The target was a serine/threonine protein kinase from Caballeronia calidae, possibly a single domain of it.

Target sequence: MYSMGIYFLEILLEPIPGDGWTGAARFSRRDDYKRHADVPKAVFPSHIVRPTKGSAEAAIADWARGLVETSADVVEASLRLAGEA

Starting nanobody, numbered sequentially along the chain: QVQLVESGGGSVQAGGSLRLSCAASGQTSSIKALGWFRQAPGKEREGVAALRTSDGKTYYADSVKGRFTVSLDNAKNTVYLQMNSLKPEDTALYYCAATLQELPYYLISVHYAYWGQGTQVTVSA

Here is the predicted structure of the unmutated complex.
């Protein structure tokens, strides 16, 4: 799990049979953990594929940091939707 | 929010057939893909078959091509997995999964947000 300001970031990785590794970024808000409820999480599938688990993690993490830098409102909208009952 | 309930699992002899069903409820009009995944004891969950809802395109793992067919009944919000020519290695807990997002790859489990509780399929030699 990575810490990025007001967010936590998890990189979810999975092998593609015969074709390397891909994954997704899962965001949550740091402050939501103070309430002891189920924390809303938003998952962003990645198009990145790399030959190894480590190289996929590094590339997807860099991509996910870019989402926060350029599209934080999209991340927030997705977290808001994930928190609705 | 989407709820998924699988059914149709059971025990069969090798060479037999089963049909799995997955009933979807909640925000079903927003579903962009439906998939079947399986997990055998001591193994990682793997993609089996999936369907893109926009055009009905289907995707299959190489190990099931020609034997399994995924289909969708939009009127019932139910996806099916027809499993023919079953083998002992098909024994697993089968999960239905859904996503509300467009996907780059359809058989990758970490891309799916909603999951059923699973239905057991057991194939005897």
């Amino acid at each position: 799990m990575y810490s990025m300001g007001i967010y936590f970031l998890e990189i979810l990785l999975e092998p593609i049979p015969g074709d390397g590794w891909t994954g997704a970024a899962r965001f949550s808000r740091r402050d939501d953990y103070k309430r002891h409820a189920d924390v809303p999480k938003a998952v962003f599938p990645s198009h990145i594929v790399r030959p190894t688990k480590g190289s996929a993690e590094a590339a997807i993490a860099d991509w996910a940091r870019g989402l926060v830098e350029t599209s934080a409102d999209v991340v927030e909208a997705s977290l808001r939707l994930a928190g609705e009952a | 929010q989407v709820q998924l309930v699988e059914s149709g699992g059971g025990s069969v002899q090798a060479g037999g057939s089963l049909r799995l069903s997955c009933a979807a409820s909640g925000q079903t009009s927003s579903i962009k893909a439906l998939g079947w995944f399986r997990q055998a004891p001591g193994k990682e969950r793997e993609g089996v078959a999936a369907l893109r809802t926009s055009d009905g395109k289907t995707y299959y793992a190489d190990s099931v091509k020609g034997r399994f067919t995924v289909s969708l009944d939009n009127a019932k919000n139910t996806v099916y997995l027809q499993m023919n020519s079953l083998k002992p290695e098909d024994t697993a807990l089968y999960y239905c999964a859904a996503t509300l997002q467009e996907l780059p790859y359809y058989l990758i489990s970490v891309h799916y947000a909603y999951w059923g509780q699973g239905t057991q399929v057991t194939v005897s030699a």

Every structure and binding outcome below came from prediction, and none was measured.

The first trial made the mutation Leu107Trp in the binder's CDR3 loop, where the leucine only grazed target Glu14. Next to the starting design, the variant was predicted to bind far worse. It could not be placed reliably on the target. So marginal a contact did not explain the loss, although the bulky indole may have disturbed the loop's shape.

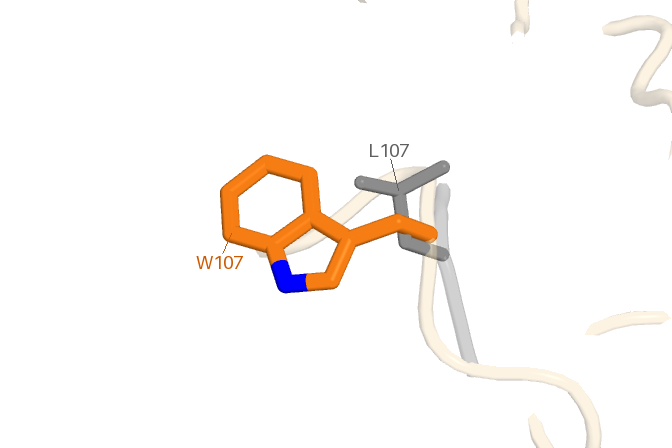
Leu107Trp, with the old side chain in gray and the new one in orange; target residues, blue in these close-ups, are too distant to be drawn here. Here and below, any dashes link polar atoms that lie close in one sampled model; the text goes by what most predictions agree on, which may be fewer bonds.

Trial 2 considered Tyr105His, replacing a CDR3 tyrosine that lay against His47 and Val49 in a target loop. Predicted affinity was neither clearly raised nor lowered, and the starting design was kept. The histidine rested instead on target Ile16 and Thr22, apparently trading one set of contacts for another of similar value.

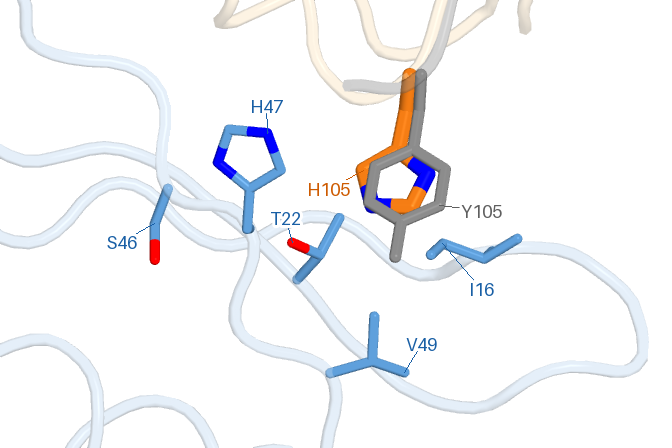
Tyr105His with target Ile16, Thr22, Ser46, His47 and Val49.

Trial 3 tested Ser109Gly. This CDR3 serine hydrogen-bonded to target Glu14 through both its backbone and its side chain. The affinity prediction came out essentially flat, and the mutation was not retained. Glycine preserved the backbone bond, suggesting that the hydroxyl was dispensable. Elsewhere, binder Gln1 gained a hydrogen bond to the backbone of target Ala82, binder Val110 reached target Leu13, and binder Tyr105 left target His47.

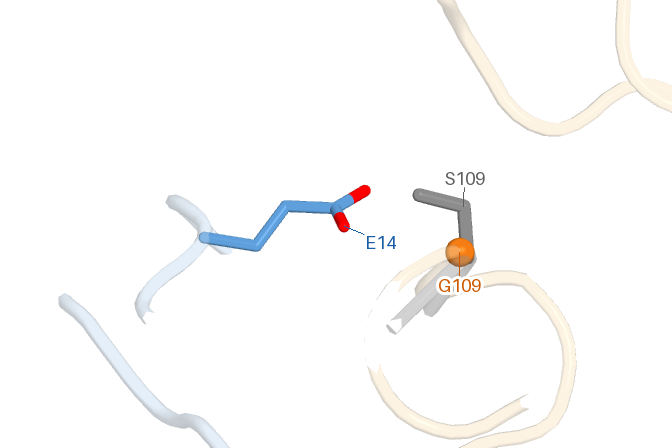
Ser109Gly with target Glu14.

In trial 4, Ile108Tyr replaced a CDR3 isoleucine seated against Glu14 and Thr22 on the target's strands. Grafting it onto the starting design greatly loosened the predicted grip. No dependable binding mode emerged, possibly because a long, flat ring could not occupy the space that suited a compact, branched side chain.

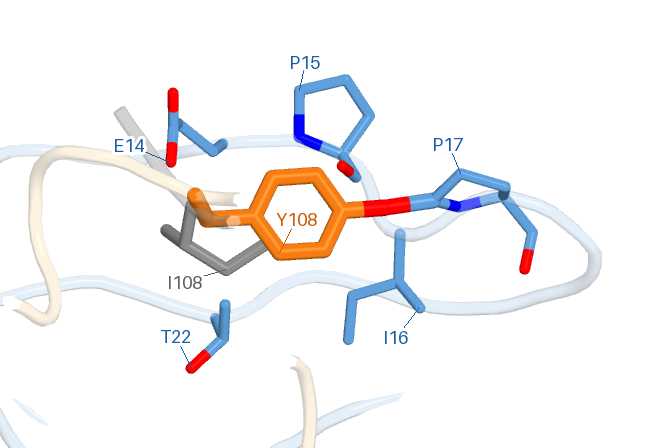
Ile108Tyr with target Glu14, Pro15, Ile16, Pro17 and Thr22.

Trial 5 introduced Gln101Lys. The CDR3 glutamine hydrogen-bonded to the backbone of target Val43 and leaned on Pro45. Compared with the starting design, the variant was expected to bind far worse. Its position on the target was uncertain. A charged amine was probably a poor substitute for a neutral amide beside these nonpolar side chains.

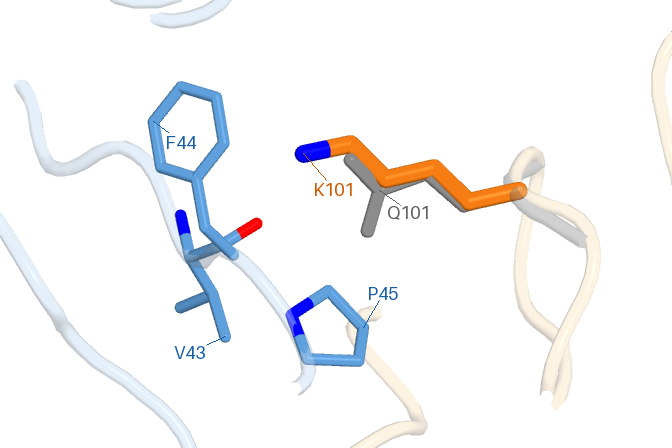
Gln101Lys, laid onto the earlier design's pose, with target Val43, Phe44 and Pro45.

Trial 6 examined Ile108Ala, shortening the side chain that met target Glu14 and Thr22. Relative to the starting design, computed affinity was sharply lowered. The model gave no trustworthy complex. With both tyrosine and alanine disfavored, the site appeared to need isoleucine's intermediate size and shape.

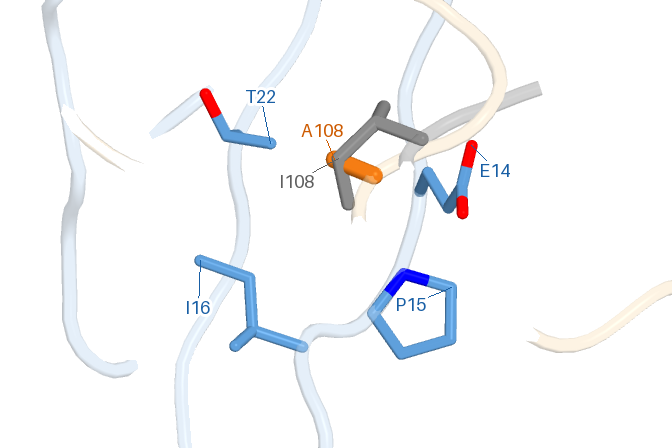
Ile108Ala with target Glu14, Pro15, Ile16 and Thr22.

Trial 7 applied Gln101Asp to the glutamine that contacted target Val43 and Pro45. The affinity prediction pointed steeply down, and no convincing pose was found. Aspartate is shorter than glutamine and, when ionized, cannot donate a side-chain hydrogen bond. Since lysine had also fared badly, the position seemed to favor a neutral side chain over either charge.

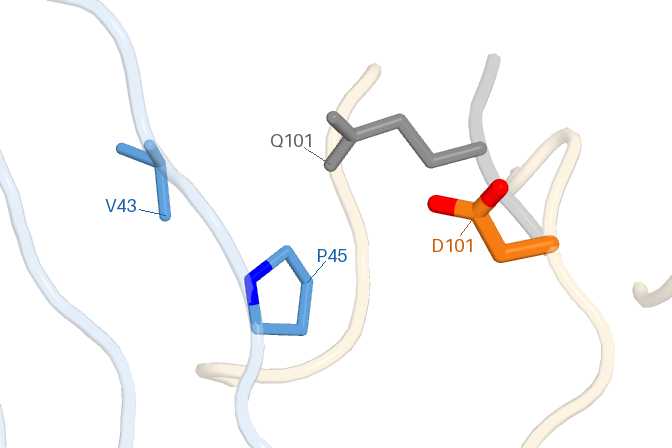
Gln101Asp with target Val43 and Pro45.

Trial 8 made Leu103Ala at a CDR3 leucine that rested on target Pro45. Introducing it improved the predicted grip, and the variant became the best design so far. Alanine still touched Pro45. Binder Gln1, in the framework, gained hydrogen bonds to the backbone of target Ala82 and Glu84 and settled against Glu84. Meanwhile, binder Gln101 lost its bond to target Val43, and binder Tyr105 lost contact with target His47. The smaller side chain may have let the nanobody sit in a slightly different, more favorable position.

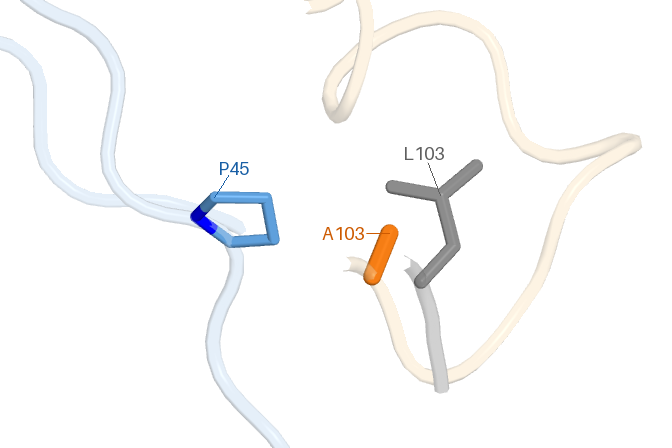
Leu103Ala with target Pro45.

Trial 9 tested Ser109Pro on this new background, where the serine still made backbone and side-chain hydrogen bonds to target Glu14. Next to the best design so far, the variant was predicted to bind far worse. It had no well-defined placement. Proline lacks an amide hydrogen and restricts the main chain, so it probably disrupted the backbone pairing that glycine had preserved.

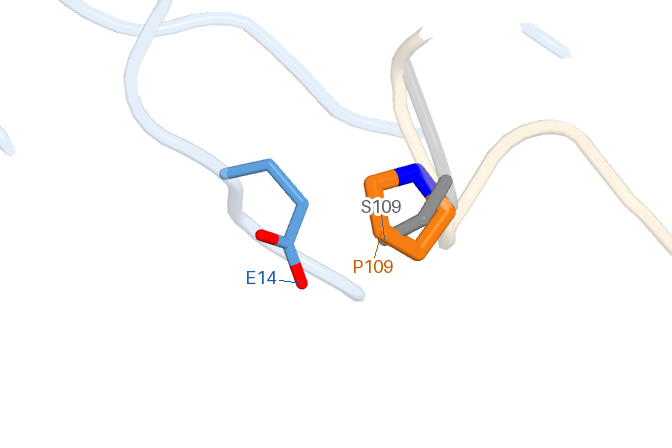
Ser109Pro with target Glu14.

Trial 10 considered Tyr105Arg, at a tyrosine that now lay against target Ile16 and Val49. Predicted affinity was greatly raised, and Leu103Ala/Tyr105Arg became the best design so far. Arginine kept only the Ile16 contact, which did not by itself explain the gain. Its positive charge may have suited a region of the target that includes the acidic Glu14 and Asp19.

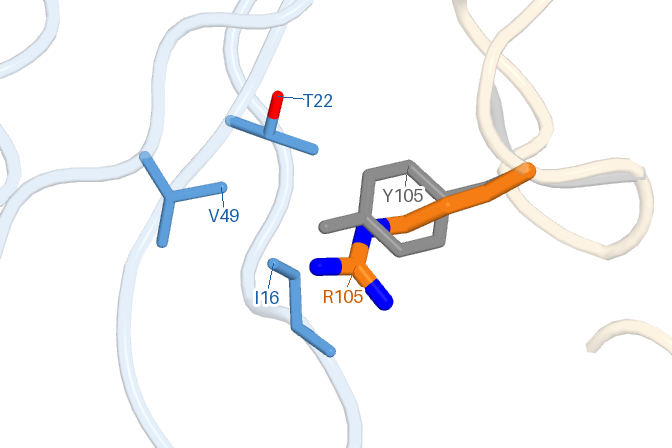
Tyr105Arg with target Ile16, Thr22 and Val49.

In trial 11, Pro104Ile replaced a CDR3 proline in contact with target His47. The affinity prediction fell far below that of the best design so far. The binder could no longer be positioned with confidence. The proline ring may have held the loop in a shape that isoleucine, although also nonpolar, could not maintain.

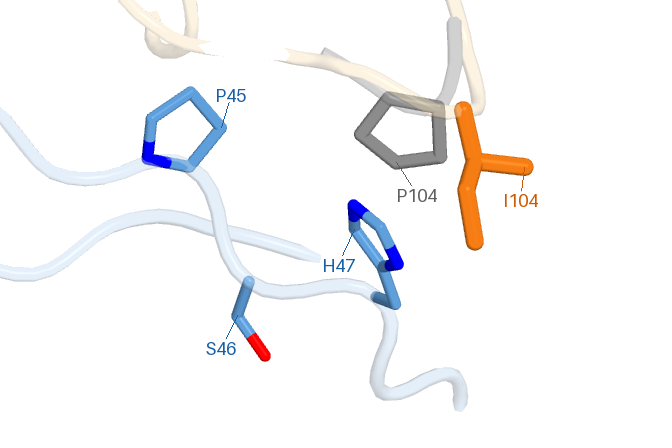
Pro104Ile with target Pro45, Ser46 and His47.

Trial 12 placed Ser109Val at the serine hydrogen-bonded to target Glu14. Grafting it onto the best design so far greatly weakened the modelled grip. Valine kept the backbone bond and pressed against Glu14, but the side-chain bond was gone. Binder Ile108 also lost target Thr22, and binder Gln1 lost its bond to target Ala82. Because glycine had been tolerated, the likelier cause was the branched bulk displacing the neighboring isoleucine, rather than the missing hydroxyl.

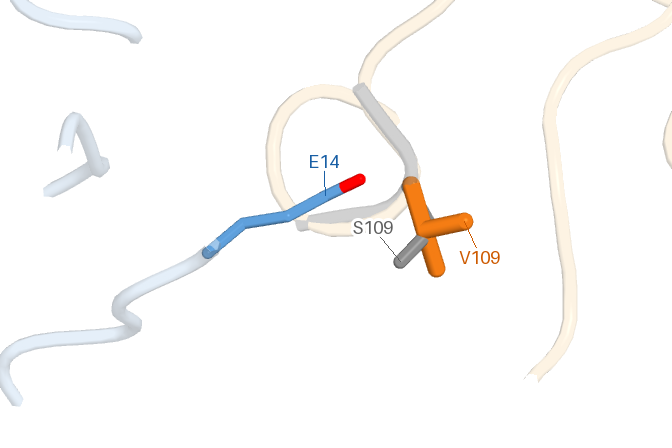
Ser109Val with target Glu14.

Trial 13 introduced Ala113His at a CDR3 alanine that touched target Val43. Beside the best design so far, the variant was expected to bind far worse. Histidine contacted both Val43 and Lys41 of the target, so a wider footprint brought no benefit. The larger, polar ring may have crowded this part of the interface.

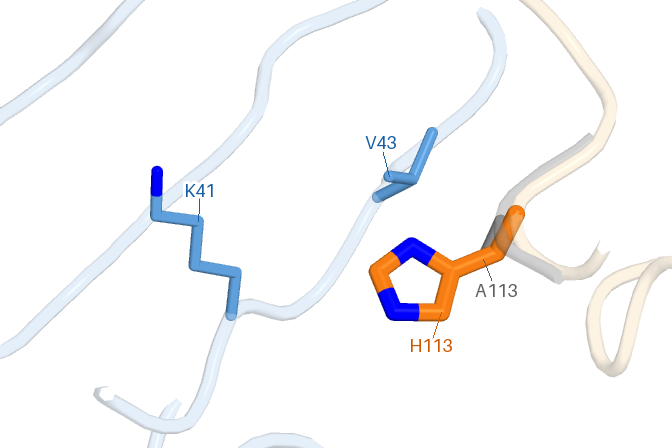
Ala113His with target Lys41 and Val43.

Trial 14 examined His111Phe. This CDR3 histidine hydrogen-bonded to the backbone of target Gly23 and lay against Pro45. Computed affinity was raised, making Leu103Ala/Tyr105Arg/His111Phe the best design so far. Phenylalanine gave up the hydrogen bond but covered target Gly23, Ala24 and Pro45, while binder Val110 lost contact with Gly23. These small, nonpolar residues plausibly offered a surface better matched to a hydrophobic ring than to a polar one.

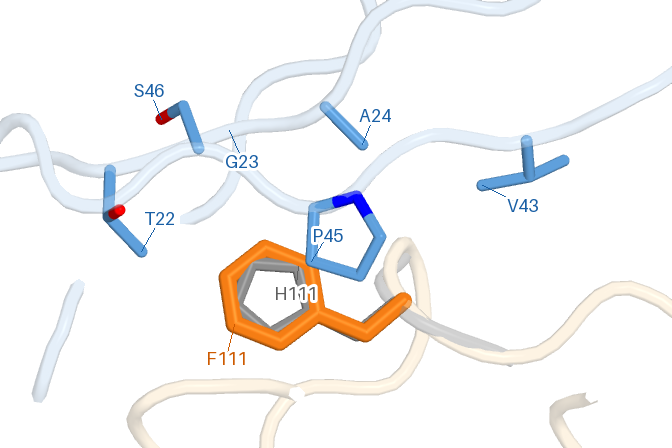
His111Phe with target Thr22, Gly23, Ala24, Val43, Pro45 and Ser46.

Trial 15 applied Phe111Gln to the ring now covering target Gly23, Ala24 and Pro45. The affinity prediction dropped sharply from the best design so far. Glutamine retained Pro45 and hydrogen-bonded to the backbone of target Ser46, but left Gly23 and Ala24. Binder Val110 regained target Gly23, and binder Gln27 in CDR1 touched target Glu84. These additions apparently could not make up for the lost aromatic packing.

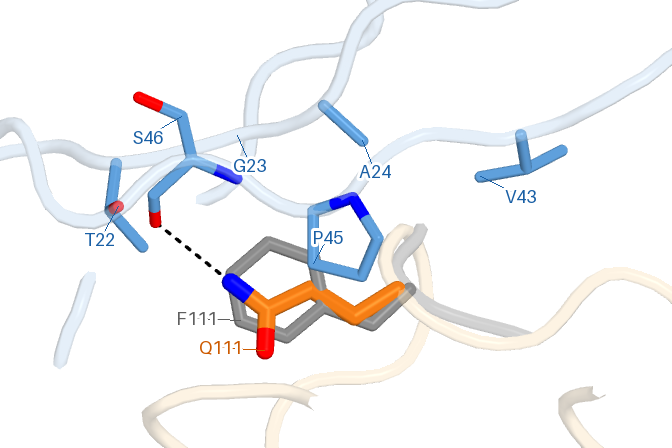
Phe111Gln with target Thr22, Gly23, Ala24, Val43, Pro45 and Ser46.

Trial 16 made Phe111Ala at the same phenylalanine over target Gly23, Ala24 and Pro45. Introducing it greatly loosened the predicted grip, and no reliable complex was obtained. A methyl group was presumably too small to cover the patch. Across the residues tried here, a ring appeared to matter, and the nonpolar ring did best.

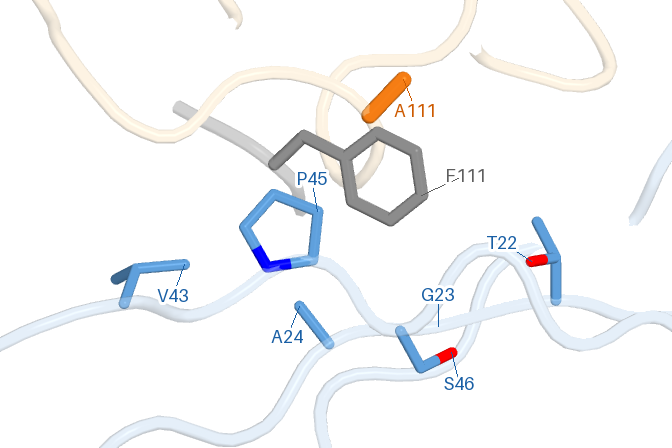
Phe111Ala with target Thr22, Gly23, Ala24, Val43, Pro45 and Ser46.

Trial 17 revisited Ile108Tyr, now on the triple mutant, in which the isoleucine still met target Glu14 and Thr22. Next to the best design so far, the variant was predicted to bind far worse. Its placement was again unresolved, suggesting that the changes elsewhere in CDR3 had not made room for a ring here.

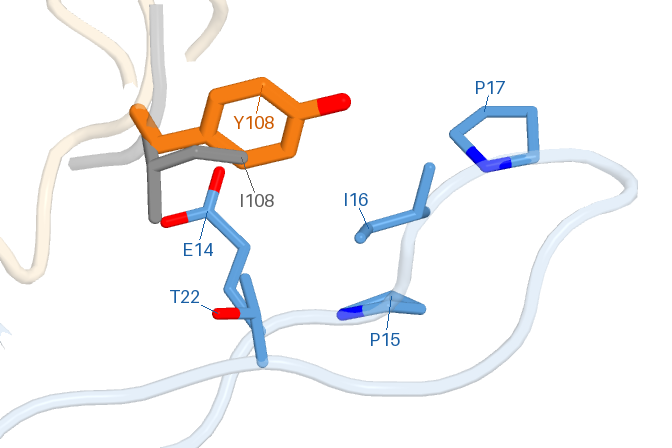
Ile108Tyr with target Glu14, Pro15, Ile16, Pro17 and Thr22.

Trial 18 considered Arg105Gly. In the best design so far, the arginine lay along target Ile16 and formed a salt bridge with Asp19. Predicted affinity was greatly lowered, and the model settled on no credible pose. Glycine removed both interactions and probably made the loop more flexible. The salt bridge also offered a plausible reason why arginine had outperformed tyrosine whereas histidine had only matched it.

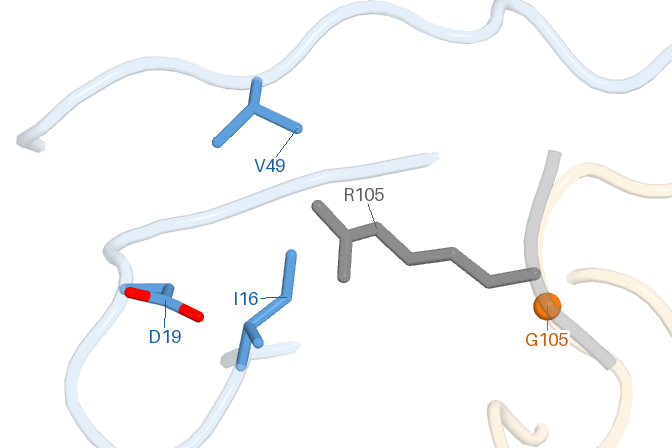
Arg105Gly with target Ile16, Asp19 and Val49.

Trial 19 tested Ala113Gly at the alanine touching target Val43. The affinity prediction stayed about level, and the mutation was not carried forward. Glycine made only faint contact with Val43, while binder Val110 regained target Gly23. Taken with the histidine result, this suggested that staying small mattered more here than the methyl contact itself.

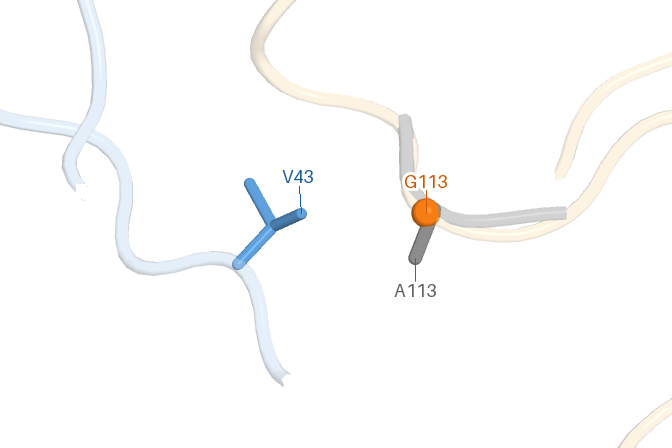
Ala113Gly with target Val43.

The best design overall was Leu103Ala/Tyr105Arg/His111Phe. It was predicted to bind far better than the starting nanobody, and its interface was modelled with confidence.

Final sequence: QVQLVESGGGSVQAGGSLRLSCAASGQTSSIKALGWFRQAPGKEREGVAALRTSDGKTYYADSVKGRFTVSLDNAKNTVYLQMNSLKPEDTALYYCAATLQEAPRYLISVFYAYWGQGTQVTVSA

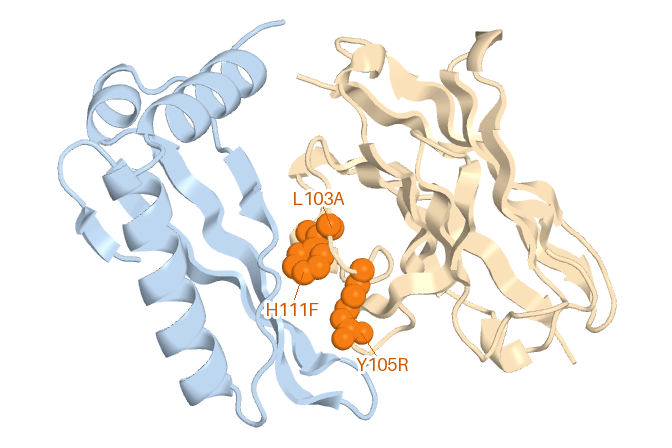
The whole final complex, with the target in pale blue, the binder in pale orange and the side chains that differ from the start as orange spheres.

In the final model, CDR3 carried most of the interface, largely against the target's strands. Binder Ser109 and Val110 made backbone hydrogen bonds to target Glu14, and Val110 also touched target Leu12. At the target's C-terminal end, binder Gln1 and Gln27 contacted Leu81 and Glu84. Positions 1, 27 and 110 were never mutated, so their side-chain preferences remained untested.

The predictions favored a nonpolar aromatic ring at binder position 111, over target Gly23, Ala24 and Pro45, and an arginine at 105, running along target Ile16 to pair with Asp19. They favored isoleucine at 108 against target Glu14 and Thr22, and proline at 104 beside target Ser46 and His47. At 101 they preferred neutral glutamine, which finally lay against target Phe44 and Pro45 and hydrogen-bonded to Ser78. Small residues suited the remaining sites: alanine at 103, serine or glycine at 109, and alanine or glycine at 113. The predictions disfavored charge at 101, bulky rings at 107, 108 and 113, proline or a branched side chain at 109, and loss of the proline at 104. They also disfavored glutamine at 111, and cutting back 105, 108 or 111 to a minimal side chain.